Nanobody variants against a Tylenchina branched-chain-amino-acid transaminase

The target was branched-chain-amino-acid transaminase from Tylenchina.

Target sequence: MNCFLLIKDKNGELELITPPTKDGIVLRGIVRESCLEIAKEWNEFNISIRYPTINEIKEAINEERVLQFFGTGTACGVMPISKIIYKNNKSGEFETLIIPSYDKLPEEINIMKKLYETIGAIQYGKSKYKEEWTLKID

Starting nanobody: EVQLVESGGGLVQAGGSLRLSCAASGSISRSLETRWYRQAPGKQRELVASILLEQRIYYVDSVKGRFTISRDNAENTLYLQMNSLKPEDTAVYYCWDQDIRRSRDTYWGQGTQVTVSS

Modelled complex:
């Protein structure tokens, strides 16, 4: 699954984080590559190809630095991620992180909306754009 | 290029009010974050209040309930309403702005003096 996390980093700068693709899975990256091209054309984000840790995400949530978190799924869309459910390895219990959202993210940095528009998702993605995913990590 | 100019400072008696303004020149219509800082003589500059993305507002504990930060995007102006002023609020107040399109670009105003007499 391709995920995108937009944060204000600890230096105050905008950072777009997405994990690297696995070897040989180029076809599943068309929407991902469109997102990276949009981010590159805007030239306002520090683009990081890496796995964010759960602790990093927790810290960013607590410090109110998360601006957008969304996933790109199969062939059909771009979906905001509203929560993360993960298993705490020490306790064995599942924990839930609630991803805060902004009511009005300015268009200049609203990369999720721009991606919808670029791939045509806006035409029938108003319900998909407002739908939310739960990301579960074991 | 953005230039920030503060105004509205002055001398006021304890318990009084002032409204600080910070005007931005040029065509900036949006900020990623805007802030008010203050610096008392011999002290380090401290954050007083901020607005992130026009939605997330922060105040330092010493001014909560007395100060209100706001922004008028149509006028490109940042405000700090300061009520129930105390002598401890005496400082030079600075506005700060971060560009939404280039988050590495930040701007400082020149400062405006606020003096609260007992």
């Amino acid at each position: 699954m391709n995920c995108f996390l937009l944060i204000k980093d600890k230096n105050g700068e905008l950072e777009l984080i997405t994990p690297p693709t696995k070897d040989g899975i180029v076809l599943r990256g068309i929407v991902r590559e469109s997102c990276l091209e949009i981010a590159k054309e805007w030239n306002e984000f520090n683009i990081s190809i890496r796995y964010p840790t759960i602790n990093e995400i927790k810290e960013a949530i607590n410090e109110e630095r998360v601006l957008q978190f969304f996933g790109t799924g199969t062939a059909c869309g771009v979906m905001p991620i509203s929560k993360i459910i993960y298993k705490n390895n020490k306790s064995g219990e599942f924990e839930t992180l609630i991803i805060p959202s902004y009511d009005k993210l300015p268009e200049e940095i609203n990369i999720m909306k721009k991606l919808y528009e670029t791939i045509g998702a806006i035409q029938y993605g108003k319900s998909k754009y407002k739908e939310e995913w739960t990301l579960k990590i074991d | 290029e953005v230039q920030l100019v503060e105004s509205g400072g002055g001398l006021v008696q304890a318990g009084g009010s002032l409204r600080l303004s910070c005007a931005a020149s040029g065509s900036i219509s949006r900020s990623l974050e805007t802030r008010w800082y203050r610096q008392a003589p011999g002290k380090q500059r401290e954050l007083v209040a901020s607005i992130l993305l026009e939605q997330r507002i922060y105040y330092v504990d010493s001014v909560k309930g007395r100060f209100t930060i706001s922004r008028d995007n149509a006028e490109n102006t940042l405000y700090l309403q300061m009520n129930s002023l105390k002598p401890e609020d005496t400082a030079v107040y600075y506005c700060w702005d971060q560009d939404i399109r280039r988050s590495r670009d930040t701007y400082w105003g020149q400062g405006t003096q606020v003096t609260v007499s007992s």

All structures and binding changes came from a computational model, and none was measured.

The first variant changed the binder's L to I at position 52 (CDR2) and I to L at position 100 (CDR3), numbered sequentially. The model's guess was that binding weakened greatly. L52 had only grazed the target, whereas I100 had rested against target P106, E108 and I109. No reliable binding pose emerged. Both mutations preserved hydrophobicity, so shape may have mattered.

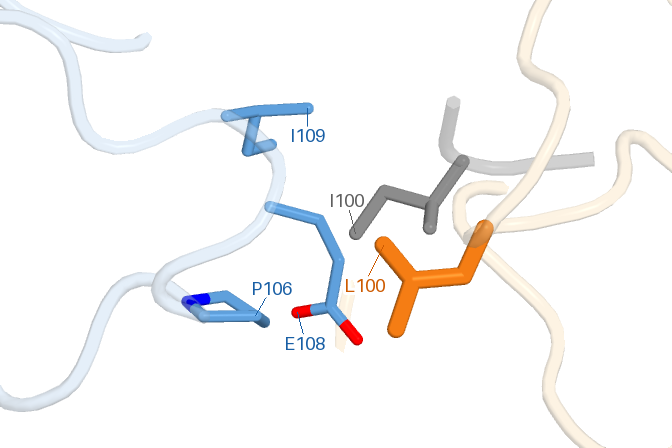
I to L at position 100, with the old side chain gray, the new one orange, and target P106, E108 and I109 blue. In every panel, a dashed line is a polar contact in that particular model; the text follows the consensus of the predictions, so the two can differ.

As a result of R to E at position 30 (CDR1) and S to G at position 103 (CDR3), much predicted affinity was lost. R30 had formed a salt bridge with target E108, and S103 a hydrogen bond with the target's L14 backbone. Charge repulsion or a looser loop could explain why the variant found no settled position.

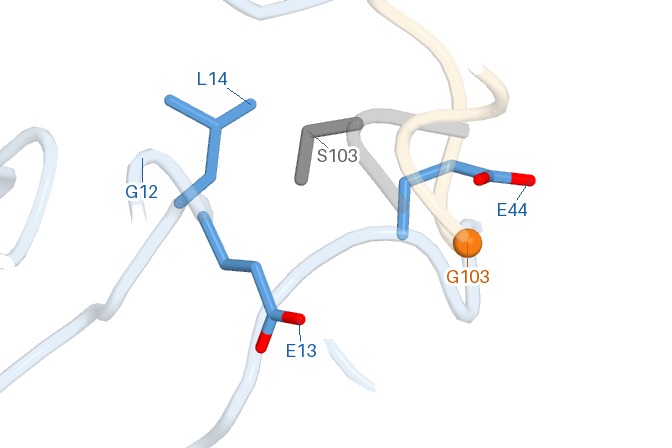
S to G at position 103, overlaid on the earlier pose, with target G12, E13, L14 and E44.

Next came R to M at position 101 and R to Y at position 104, in CDR3. Predicted outcome: a large loss of affinity. R101 had touched target E108, while R104 had salt-bridged target E13 and hydrogen-bonded target N46. The new contacts were unresolved, but removing positive charge beside glutamates was a plausible cost.

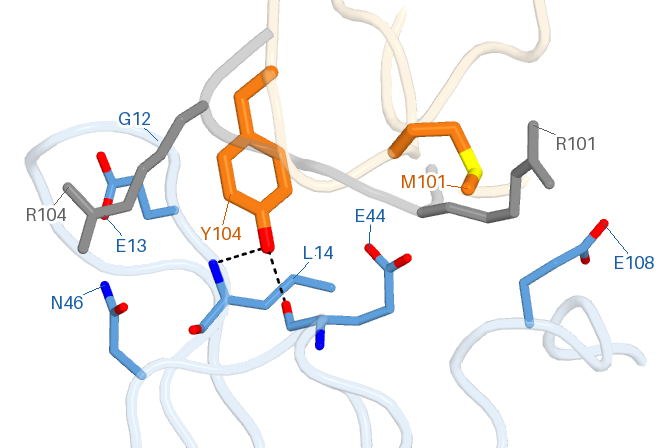
R to M at position 101 and R to Y at position 104, with target E13, N46 and E108.

For Q to Y at position 98 with R to H at position 102, also in CDR3, the expectation was much weaker binding. Q98 had hydrogen-bonded target K8 and the G12 backbone, and R102 had lain against target E44. The rings may have fitted poorly, though no dependable structure showed this.

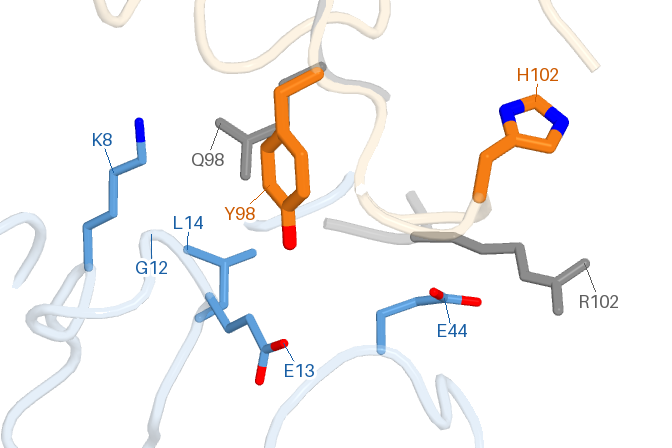
Q to Y at position 98 and R to H at position 102, overlaid on the earlier pose, with target K8, G12 and E44.

With L to W at position 53 (CDR2) and Q to D at position 98, computed affinity fell steeply. L53 had nestled among target L67, Y102, L105 and P106. The pose became uncertain, perhaps because tryptophan crowded that patch or aspartate could not reproduce glutamine's hydrogen bonds.

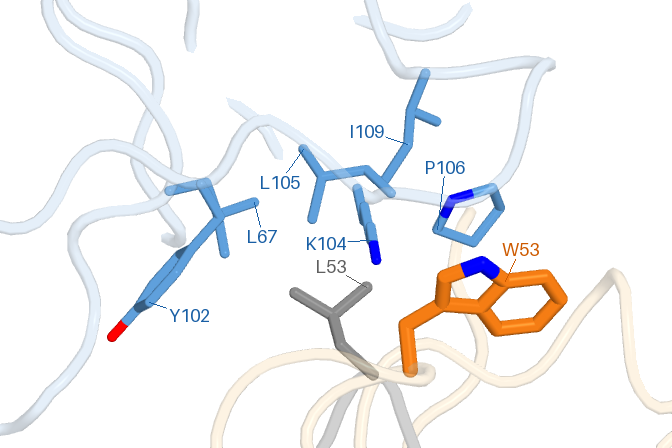
L to W at position 53, with target L67, Y102, L105 and P106.

Another variant paired R to T at position 30 with R to L at position 56 (CDR2). The prediction: far lower affinity. Threonine could not keep the salt bridge to target E108, and R56 had contacted target Y102 and hydrogen-bonded the S101 backbone. Either mutation might have left the binder without a clear placement.

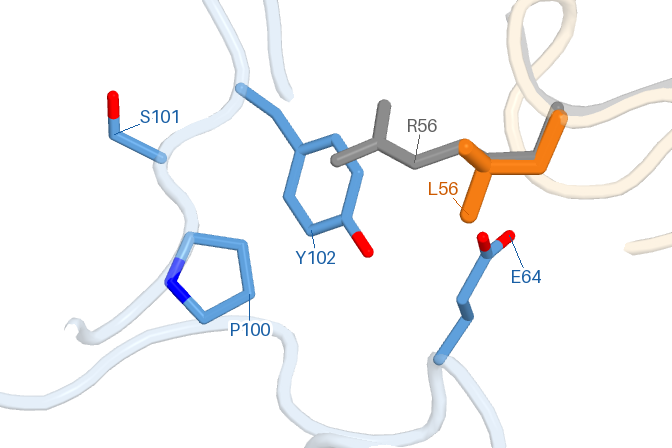
R to L at position 56, with target E64, P100, S101 and Y102.

On its own, Q to G at position 98 was expected to weaken binding severely. No trustworthy pose remained. This isolated Q98 as important, probably through its hydrogen bonds to target K8 and G12, although glycine may also have loosened CDR3.

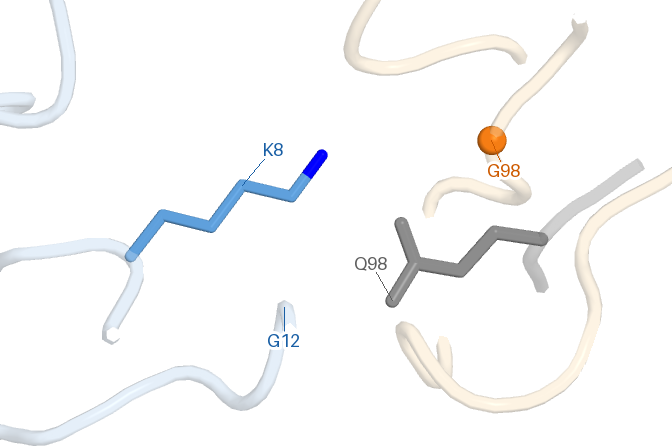
Q to G at position 98, with target K8 and G12.

Following R to L at position 35 (CDR1) and R to K at position 101, modelled affinity dropped sharply. Removing R35 should have eased repulsion from target K8, and lysine kept the charge that had lain near target E108. The old contacts did not explain the loss, and new ones could not be assigned.

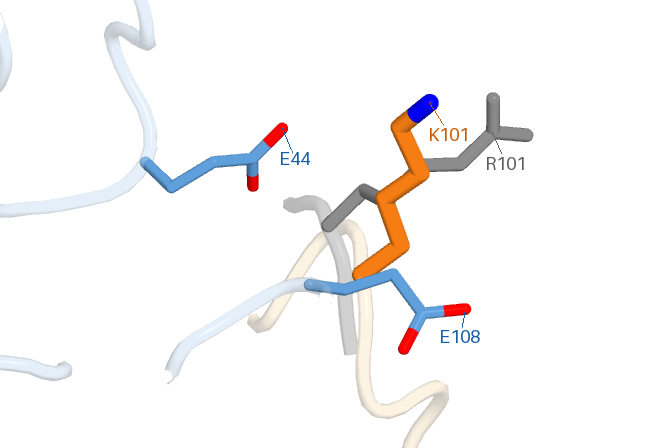
R to K at position 101, with target E44 and E108.

E to D at position 33 (CDR1) was combined with Q to L at position 55 (CDR2). Predicted outcome: a loss of affinity. D33 retained the salt bridge to target K8, but L55 gave up glutamine's contact with target Y102 and its hydrogen bonds to the D103 and K104 backbone. Binder I100 also slipped off target E108 and I109, and new contacts elsewhere apparently did not compensate.

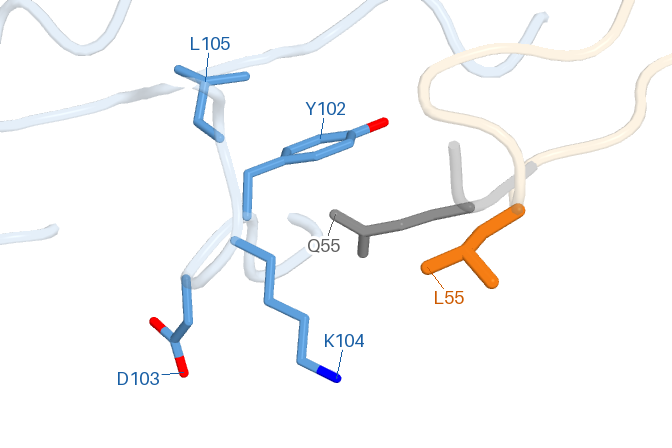
Q to L at position 55, with target Y102, D103, K104 and L105.

The model suggested that L to D at position 53 alone weakened binding greatly. It gave no convincing complex, probably because a carboxylate was ill suited to the largely nonpolar patch of target L67, Y102, L105 and P106.

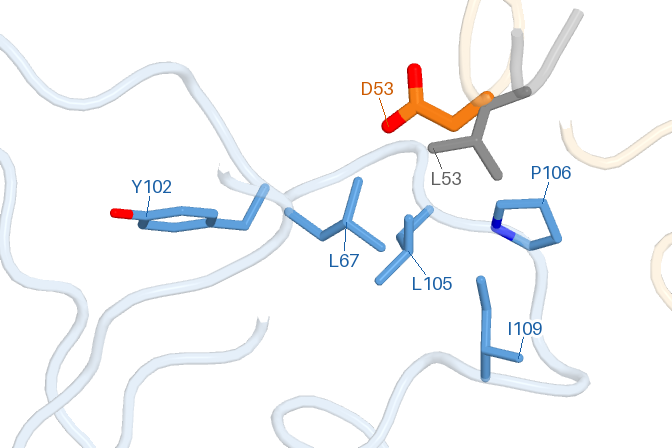
L to D at position 53, with target L67, Y102, L105 and P106.

As a result of Q to Y at position 55 and R to Y at position 101, predicted affinity was much reduced. Bulky rings replaced a hydrogen-bond partner of the target's D103 and K104 backbone and a positive charge beside target E108. Either could have unsettled the pose, which was left undefined.

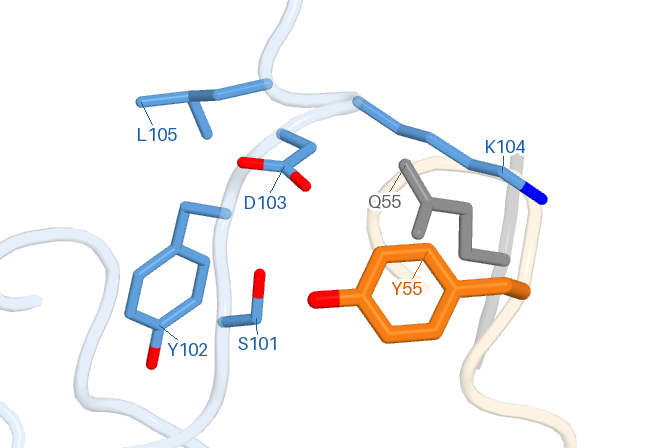
Q to Y at position 55, with target Y102, D103 and K104.

The starting design, still the template, then received L to F at position 52 and Q to R at position 55. Predicted outcome: a gain of affinity. F52 packed against target K8 and L67, where leucine had made little contact. R55 traded glutamine's contacts for a hydrogen bond to the target's V66 backbone, while binder L53 lost touch with target L67 and Y102. The larger ring may have filled spare room, but neither mutation was tested alone. Both entered the template.

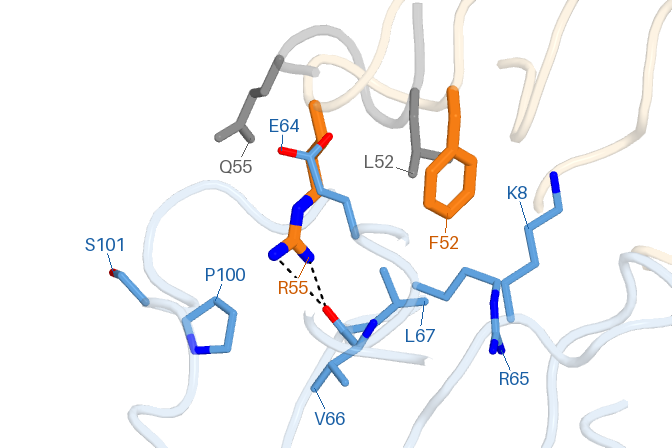
L to F at position 52 and Q to R at position 55, with target K8, V66 and L67.

On this template, E to D at position 33 was expected to weaken binding drastically. E33 had salt-bridged target K8, and shortening it left no credible pose. Aspartate had reached K8 in the earlier paired variant, so the importance of length may have depended on its surroundings.

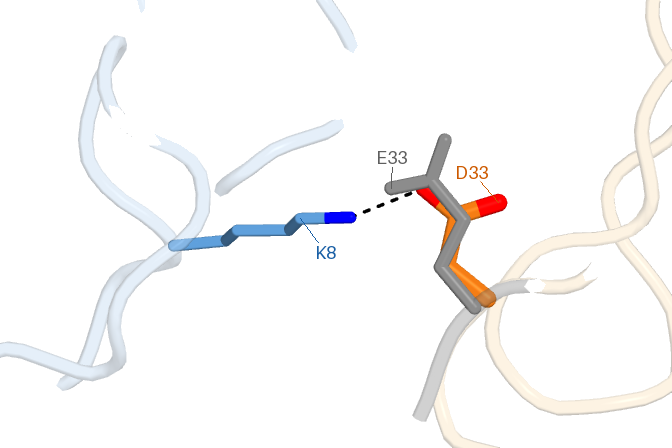
E to D at position 33, with target K8.

Through R to K at position 55 and Q to S at position 98, much computed affinity was lost. The original residues had hydrogen-bonded the target backbone at V66 and G12, respectively. Their shorter replacements may have failed to reach, though the geometry was too uncertain to tell.

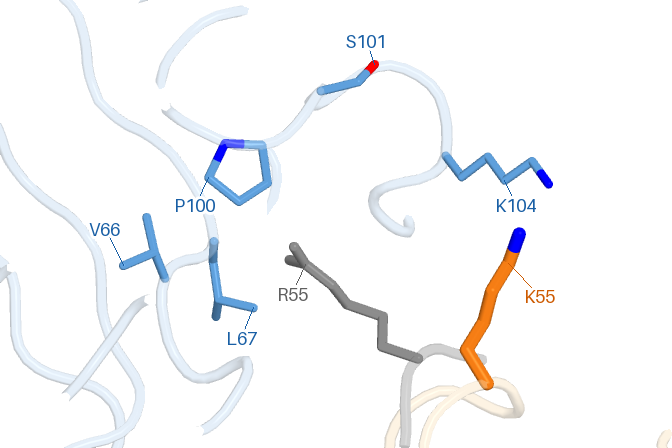
R to K at position 55, overlaid on the earlier pose, with target V66, L67 and K104.

A further variant carried L to R at position 53 and R to E at position 55. The prediction: a large loss of affinity. R53 still touched target P106, and E55 exchanged the bond to target V66 for a salt bridge with target K104. However, the binder shifted, separating its R30 from target P106 and E108 and its L32 from target L14, which probably outweighed the new bridge.

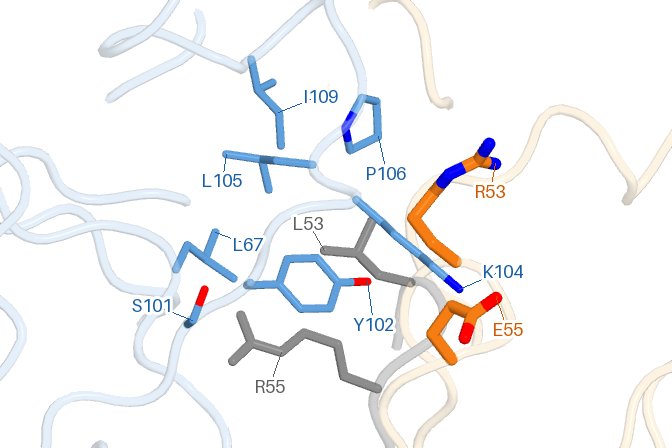
L to R at position 53 and R to E at position 55, with target Y102, K104 and P106.

The model's guess was that D to P at position 99 (CDR3) strengthened binding. Neither residue touched the target consistently, so proline may have acted by stiffening the loop or removing a negative charge near an acidic surface. Binder Q98 regained its hydrogen bond to target K8, R104 bonded to the target's N43 backbone, and R55 met target Y102, although S103 left target L14. The mutation joined the template.

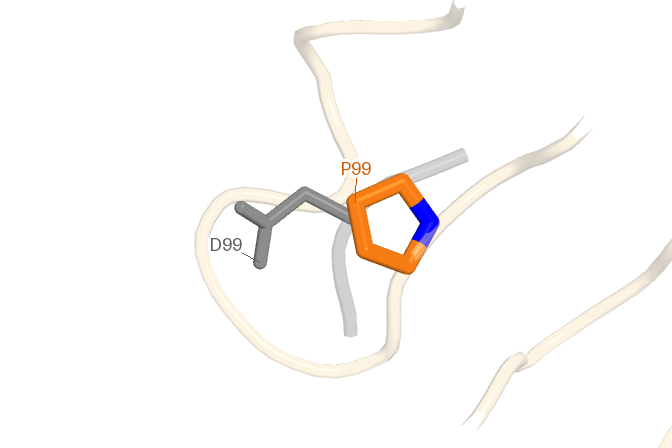
D to P at position 99, with no target residue near enough to draw.

After E to L at position 54 (CDR2) and I to R at position 100, predicted affinity fell far below the template's. E54 had held no lasting contact, whereas I100 had sat against target P106, E108 and I109. Arginine may have suited that partly nonpolar site poorly, but no firm pose emerged and the two effects could not be separated.

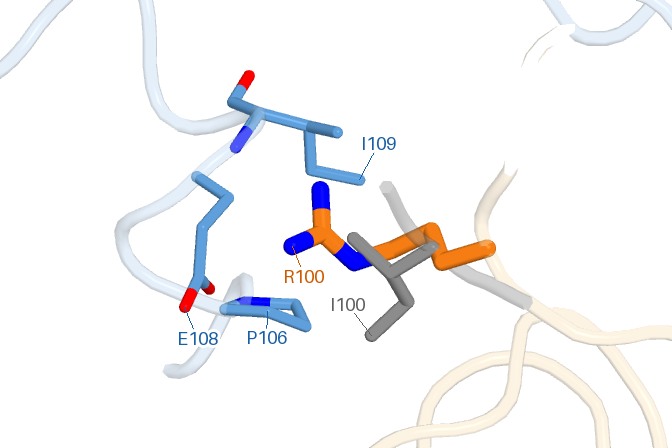
I to R at position 100, with target P106, E108 and I109.

The best design carried L to F at position 52, Q to R at position 55 and D to P at position 99. It was predicted to bind far better than the start, with moderate confidence in its interface.

Final sequence: EVQLVESGGGLVQAGGSLRLSCAASGSISRSLETRWYRQAPGKQRELVASIFLERRIYYVDSVKGRFTISRDNAENTLYLQMNSLKPEDTAVYYCWDQPIRRSRDTYWGQGTQVTVSS

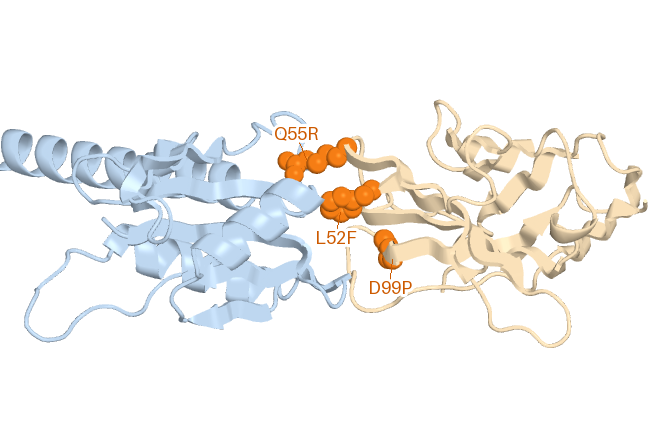
The whole final complex, with the target pale blue, the binder pale orange and the side chains changed from the start as orange spheres.

The predictions favored surrounding target K8 with binder E33 for a salt bridge, Q98 for hydrogen bonding, and L32 and F52 for packing. They favored aliphatic binder residues, L53 and I100, around target P106, with R55 against target Y102 and proline at position 99. Binder arginines lined the acidic surface, with R30 and R101 at target E108, R102 at target E44, and R104 bonding to target N46 and the N43 and F45 backbone, though these were only tested in paired mutations. The clearest things to avoid were aspartate at position 33 or 53 and glycine at position 98. Paired variants also argued against stripping positive charge or assuming that a conservative swap was harmless.